# Interface mutations in a nanobody designed against a URI-domain endonuclease

The site on this target, a putative URI-domain endonuclease from Bacteroidota, placed leucine, isoleucine and valine side chains beside charged residues and a polar loop. A binder therefore had to cover nonpolar surface without stripping water from polar groups that it could not pair. All effects on binding were inferred from computed models of the complex and the scoring of their interfaces, and none was measured.

Target sequence: MFRPHYIYILRSQQDGTYYKGYTENYLRRLAEHNNGKSEFTSGKIPWELIYVEELPDIRSALIREKKLKKCKKEYFEWLVLQSSNVLNGNS

Starting nanobody (VHH): QVQLQESGGGLVQAGGSLRLSCAASGTLFYILTMGWYRQAPGKEREFVATIQSIGLAKYADSVKGRFTISRDNAKNTVYLQMNSLKPEDTAVYYCAVRVIGPGARPGGFDYWGQGTQVTVSS

Co-folded model of the target and the binder:
């Protein structure tokens, strides 16, 4: 029935590297990264979740993820402040 | 740049409670992690508790079960509820934050408050 589609951004506590990904469950995915279950992120644990955006379907989410992978860190510094960031919610 | 203002310290008898607050203000920034550290006279600053923007908290073993950290993201404020206070909890308590934005550094806390004194008498 309902399947959430999230794109997310992590920031490494080791060196400030950003990682961008897609998931249906961002809390579980964060834990997987911090448990070393991803080749690209295991070398820079621990990670912090800084941005989550919900998209209406998987195609939109994958397009958004691809765009995020081409962006520079200055864009992410602005992006985390935006209302699209699920982590900024009040309710 | 971020400014941190602690409040809620004071003198309390052993077994009592205090609630510390720390409000963050400043220009464009996103606060990832907020925390509390403390420093007793003649000792190094030590970790007390941290809380991530997603609500995941960590505690020093010496305060587990007695202290609770929480945050209000809308107000950029972190709280430390301190119950069952002991004389060894006497220290200056410092608020700290890790941010995204200019001036951020990897691995550590970027901004620190001036501290608030907590004194627990026997």
């Amino acid at each position: 029935m309902f399947r959430p589609h999230y794109i997310y951004i992590l920031r490494s506590q080791q060196d400030g590297t950003y990682y961008k990904g897609y998931t249906e469950n961002y809390l579980r995915r964060l834990a997987e990264h911090n448990n070393g279950k991803s080749e690209f992120t295991s070398g820079k644990i621990p990670w912090e979740l800084i941005y989550v955006e919900e998209l209406p379907d998987i195609r939109s989410a994958l397009i958004r993820e691809k765009k995020l992978k081409k962006c520079k860190k200055e864009y992410f510094e602005w992006l985390v402040l935006q209302s699209s960031n699920v982590l900024n919610g009040n309710s | 740049q971020v400014q941190l203002q602690e409040s809620g310290g004071g003198l309390v008898q052993a077994g009592g409670s205090l609630r510390l607050s720390c409000a963050a203000s400043g220009t464009l920034f996103y606060i990832l992690t907020m925390g509390w550290y403390r420093q007793a006279p003649g000792k190094e600053r030590e970790f007390v508790a941290t809380i991530q923007s997603i609500g995941l908290a960590k505690y020093a073993d010496s305060v587990k079960g007695r202290f609770t950290i929480s945050r209000d993201n809308a107000k950029n404020t972190v709280y430390l509820q301190m119950n069952s206070l002991k004389p060894e909890d006497t220290a200056v308590y410092y608020c700290a934050v890790r941010v995204i934005g200019p001036g951020a550094r990897p691995g550590g806390f970027d901004y620190w408050g001036q501290g608030t004194q907590v004194t627990v008498s026997s």

Residues were numbered sequentially along each chain, without an antibody numbering scheme. All mutations were in the nanobody, and each mutant was compared with the reference, the best design up to that point.

## CDR1 and CDR3 around target V80 and R11

I100T changed a CDR3 isoleucine that lay against target R11, I50, E77 and V80. The mutant was predicted to bind more weakly than the starting design. Its position on the target could not be modelled reliably, but the smaller, more polar threonine probably covered I50 and V80 less well.

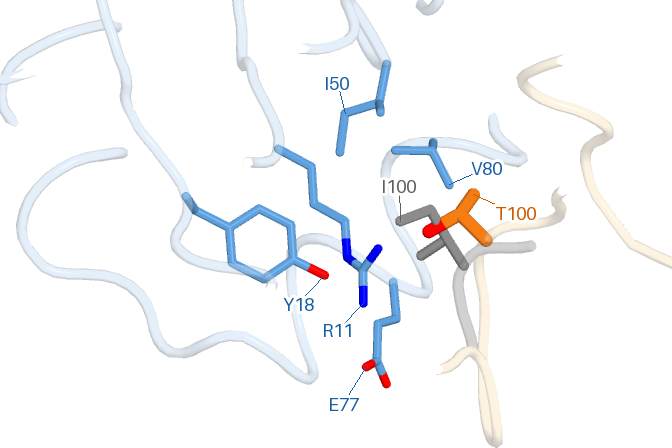
The I100T site, with the old side chain in gray, the new one in orange and target R11, Y18, I50, E77 and V80 in blue. Dashes in these pictures mark polar contacts in a single prediction; some don't hold up in repeat predictions, and the text doesn't count them.

In CDR1, Y30D replaced a tyrosine that rested on target V80. A weaker binder was expected, and the models gave no dependable placement. Aspartate presumably suffered both from lacking a ring and from bringing a charge to nonpolar surface.

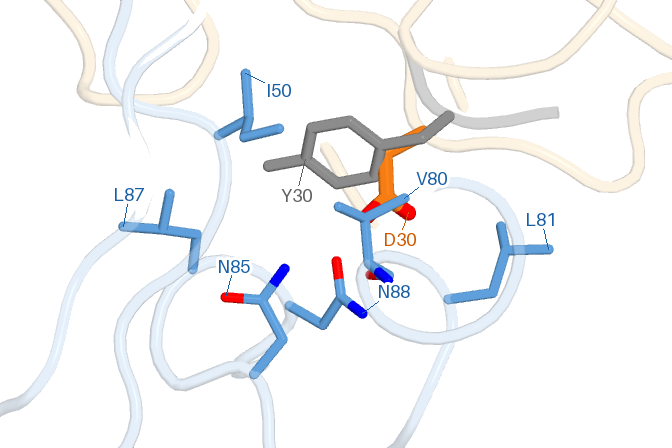
Y30D superimposed on the pose of the reference, near target I50, V80, L81 and L87.

Y30V was combined with R98E, which altered a CDR3 arginine that packed against target E48 and formed a salt bridge with it. This mutant was predicted to bind more weakly, and its contacts were uncertain. Repulsion between the two glutamates and loss of the aromatic ring were both plausible causes, but could not be separated.

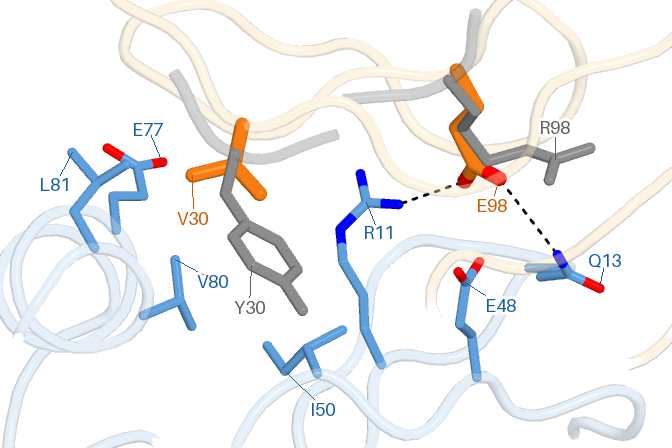
Y30V and R98E, with target residues including R11, E48, I50 and V80.

V99A shortened a CDR3 residue that only grazed target R11. Predicted binding was about the same, and the reference was retained. Alanine made equally marginal contact, suggesting that the valine side chain contributed little.

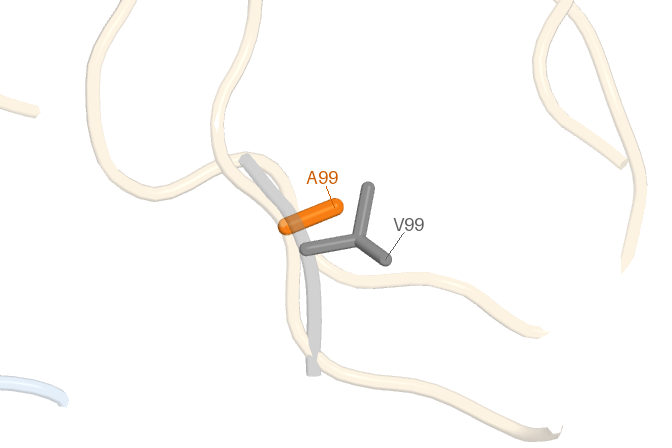
The V99A site, with no target residue near enough to be drawn.

A104G removed the methyl group from another CDR3 residue at the fringe of target R11. The mutant was expected to bind about as well as the reference and was not adopted. Glycine remained in faint contact with R11, so the methyl group appeared dispensable.

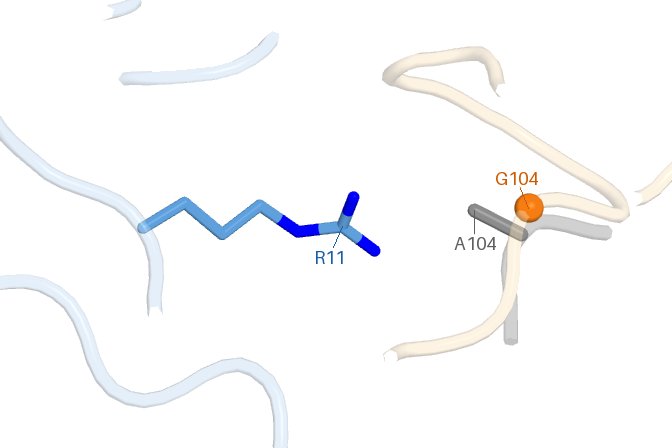
A104G beside target R11.

Y30W enlarged the ring on target V80, while G101Y added a ring at a CDR3 position that scarcely reached target E77. Binding was predicted to be weaker. No trustworthy pose emerged, so crowding by either ring, or loss of glycine's backbone freedom, remained conjecture.

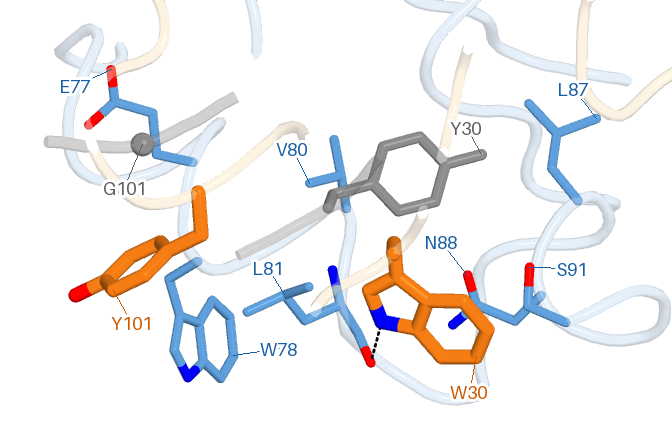
Y30W and G101Y, with target residues including E77, W78, V80, L81 and L87.

Y30F removed only the hydroxyl from the tyrosine on target V80. This mutant was predicted to bind more tightly and became the reference. F30 kept the V80 contact and also reached target L87. A ring of the same size without a polar tip probably suited this nonpolar patch, an interpretation compatible with the mutants carrying aspartate, valine or tryptophan.

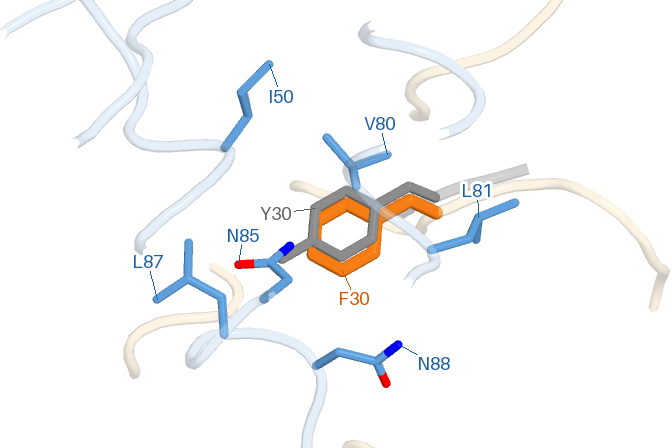
Y30F among target I50, V80, L81, N85, L87 and N88.

## Target E48, the leucine patch and the CDR3 loop

T33H changed a CDR1 threonine hydrogen-bonded to target E48, and the accompanying I54L changed a CDR2 residue lying on target L27 and L87. The pair was expected to give a much weaker binder. The complex could not be modelled with confidence. Histidine may have been too bulky for the threonine site, or leucine's different branching may have fitted poorly, but neither mutation was tested alone.

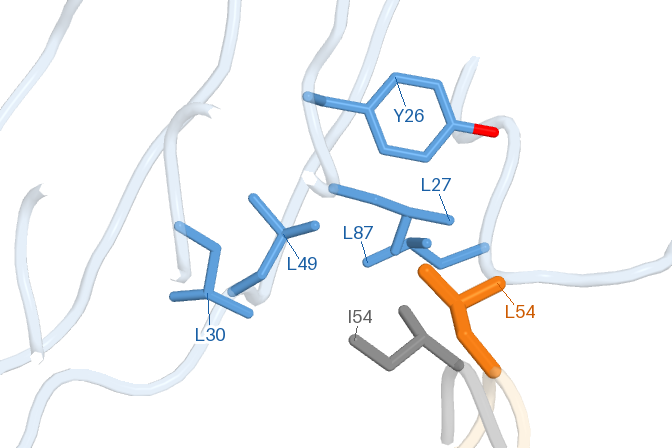
The I54L site of the double mutant, with target Y26, L27, L30, L49 and L87.

R98K exchanged one cation for another at a position that formed a salt bridge with target E48 and lay close to the positive charge of target R11. The mutant was predicted to bind more weakly. Lysine kept the salt bridge and no longer approached R11 so closely, so the contacts did not explain the loss. Arginine's broad guanidinium group may have engaged the carboxylate with better geometry.

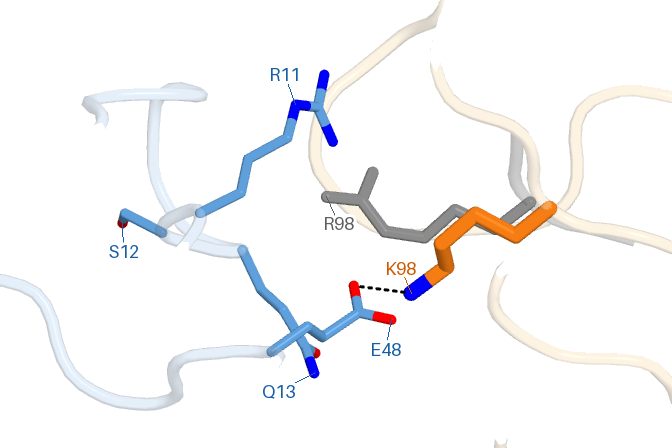
R98K with target R11, S12, Q13 and E48.

R105Q neutralized a CDR3 arginine that just brushed target R11. Tighter binding was predicted, and the mutation joined Y30F in the reference. Glutamine touched R11 just as lightly, so no new contact accounted for the gain. Reduced repulsion between the two positive charges was one possible explanation.

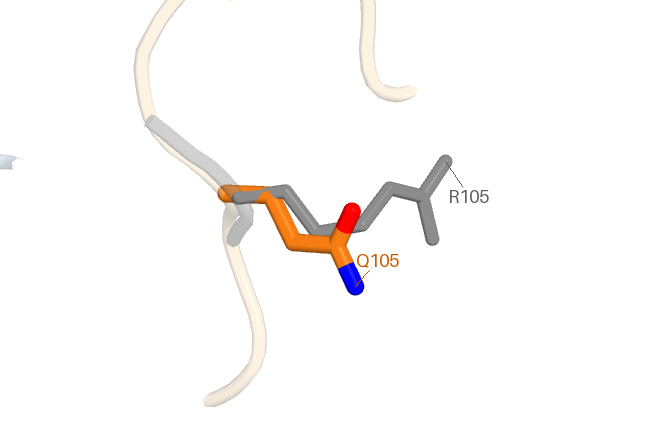
The R105Q site, with no target residue within drawing distance.

I100M placed a longer, unbranched side chain where isoleucine met target R11, I50, E77 and V80. The mutant was expected to be a weaker binder, although methionine preserved those contacts and extended to target Y18 and F76. Its flexibility may have cost more than the added reach returned. Together with I100T, this suggested a preference for a compact, branched, nonpolar residue.

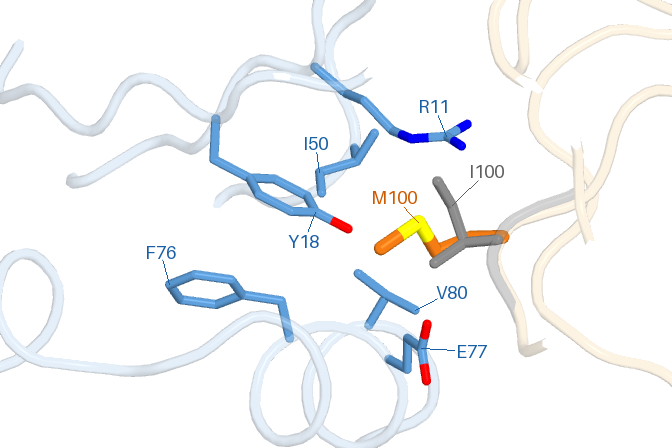
I100M surrounded by target R11, Y18, I50, F76, E77 and V80.

In CDR2, S53I replaced a serine in glancing contact with target L49, L87 and S91. This mutant was predicted to bind more tightly and was taken as the reference. I53 packed against L87, while binder F30 and I54 lost their contacts with that leucine. Isoleucine probably covered it well enough to outweigh those losses.

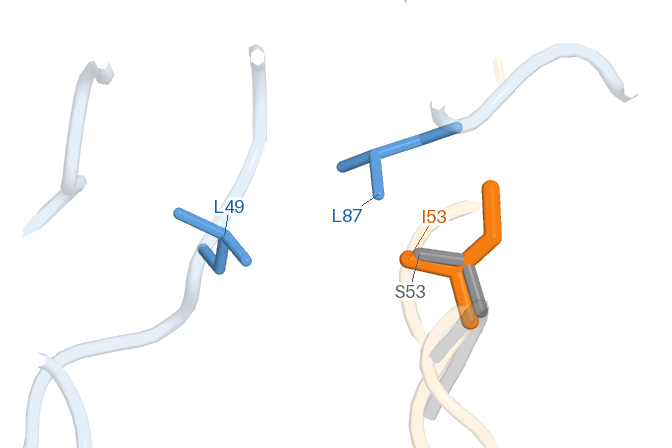
S53I next to target L49 and L87.

R98L removed the charge that paired with target E48 and sat near target R11. Binding was predicted to be much weaker. Leucine hardly reached either residue. Binder Q52 came to rest on E48, but the backbone of binder V99 lost a hydrogen bond to R11, and binder P106 lost contact with target G16. The salt bridge seemed to matter more than the nearby repulsion, and arginine may also have helped to position CDR3.

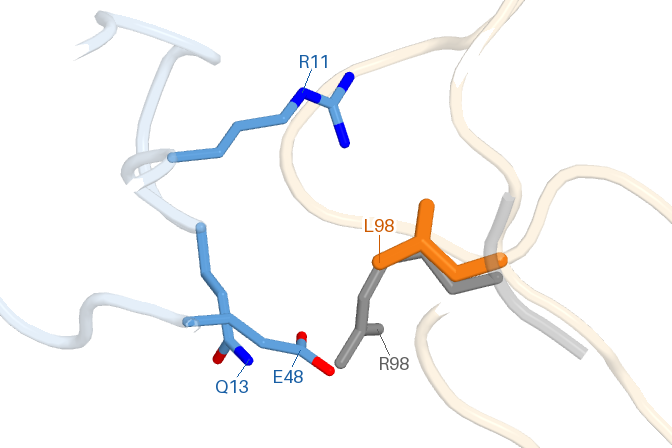
R98L with target R11, Q13 and E48.

## The helical residues E77 and L27 of the target

P102L altered a CDR3 proline that lightly touched target E77. A weaker binder was expected. Leucine found no consistent partner on the target, and the proline ring had perhaps served mainly to restrain the loop.

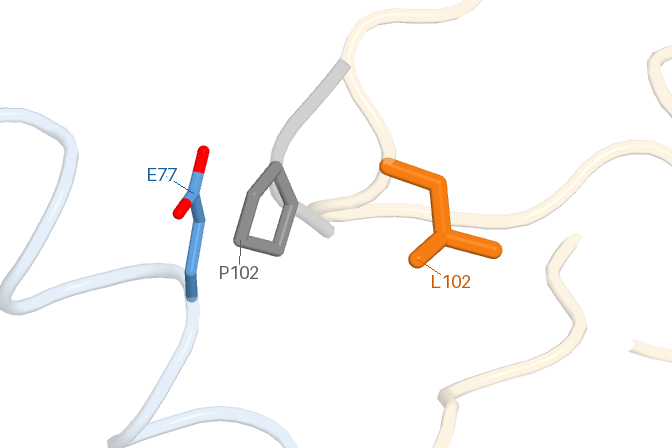
P102L near target E77.

I54V trimmed a carbon from the CDR2 residue lying on target L27. Predicted binding was essentially unchanged, and the reference kept isoleucine. Valine contacted target L49 and L87 as well as L27, so either branched side chain appeared adequate, and the wider set of contacts brought no evident advantage.

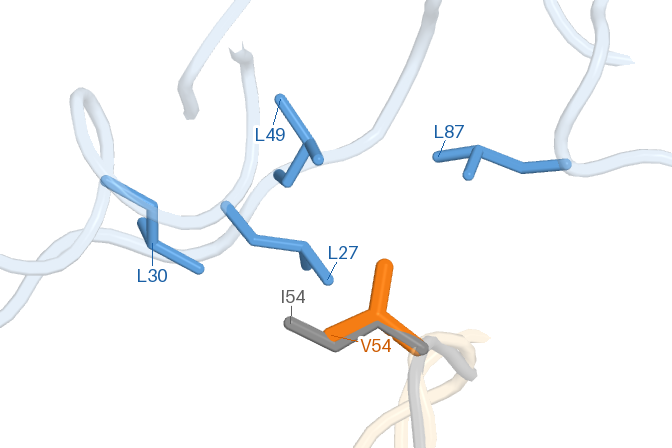
I54V with target L27, L30, L49 and L87.

## The target strands and the Q13–G16 loop

L32H changed a CDR1 leucine that lay across target E48 and I50, and Q105S shortened the glutamine at the edge of target R11. The double mutant was expected to be a stronger binder, and both mutations entered the reference. H32 retained the packing and added hydrogen bonds to E48 and the backbone of target L49, whereas S105 remained peripheral.

Elsewhere, binder P102 and P106 gained contacts with target E77 and Q14, respectively, and the backbone of binder A104 formed a hydrogen bond to R11. Binder T33 lost its hydrogen bond to E48, binder I100 left E77, and binder R98 was no longer close to R11. Histidine's ability to pack while pairing polar groups offered a likely explanation, although its contribution was not isolated from that of Q105S.

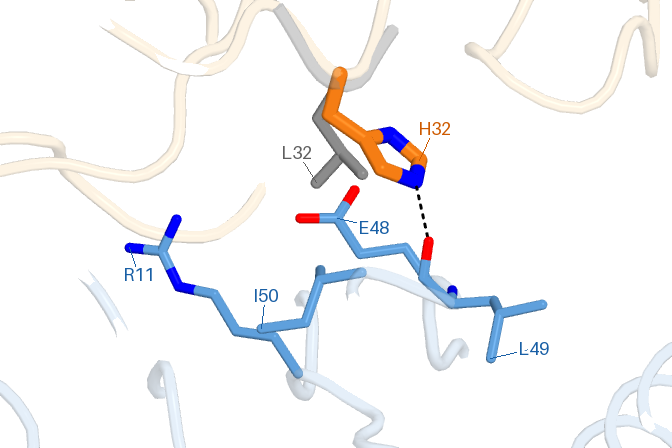
The L32H site of the double mutant, with target R11, E48, L49 and I50.

L28M changed a CDR1 residue in slight contact with target L81, and P106Q replaced a CDR3 proline nestled against target Q13, Q14, D15 and G16. The mutant was predicted to bind much more weakly. M28 stayed marginal, while Q106 packed only against D15 and hydrogen-bonded to the G16 backbone. Target R11 lost its hydrogen bonds to the backbones of binder V99 and A104, along with its contact with binder I100. These changes suggested that CDR3 had shifted without the proline, although an effect of L28M could not be excluded.

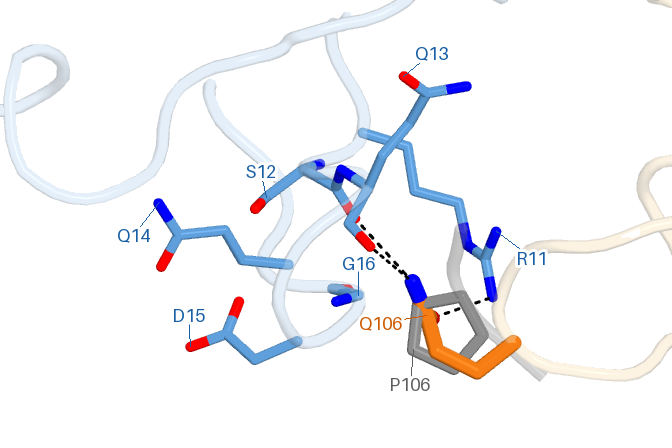
The P106Q site of the double mutant, with target R11, S12, Q13, Q14, D15 and G16.

## The interface as a whole

The best design was the reference obtained with L32H and Q105S. It differed from the start by Y30F, L32H, S53I and R105S, had a confidently modelled interface and was predicted to bind much more tightly. In this model, binder F30 again reached target L87.

Final sequence: QVQLQESGGGLVQAGGSLRLSCAASGTLFFIHTMGWYRQAPGKEREFVATIQIIGLAKYADSVKGRFTISRDNAKNTVYLQMNSLKPEDTAVYYCAVRVIGPGASPGGFDYWGQGTQVTVSS

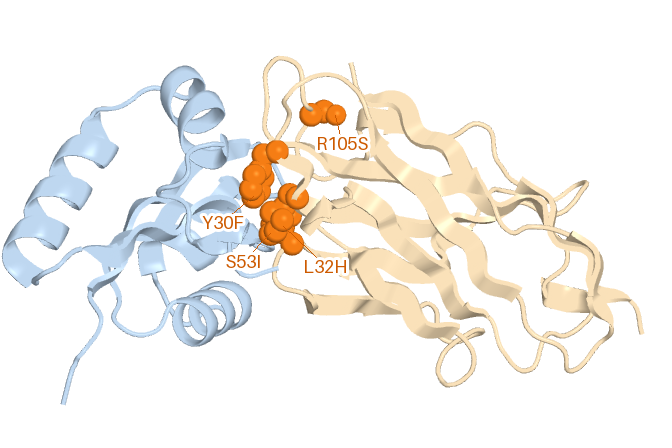
The final complex, with the target in pale blue, the nanobody in pale orange and the side chains that differ from the start as orange spheres.

On the nonpolar surface, the predictions favored hydrophobic side chains of suitable shape: phenylalanine at binder position 30 against target I50, V80 and L87, isoleucine at 53 against L87, isoleucine or valine at 54 against L27, and isoleucine at 100 against R11, I50 and V80. At target E48, they favored arginine at 98 for the salt bridge and, less certainly, histidine at 32 for combined packing and hydrogen bonding.

Along CDR3, they favored prolines at 102 and, probably, 106, which rested on target E77 and the Q13–G16 loop, and a neutral polar residue at 105. Binder V99 and A104 bonded to target R11, and binder G107 to target Q13, through their backbones, so loop shape probably mattered more there than side-chain identity. The predictions argued against a negative charge at 30, a smaller polar or longer flexible residue at 100, and replacement of R98, even by lysine.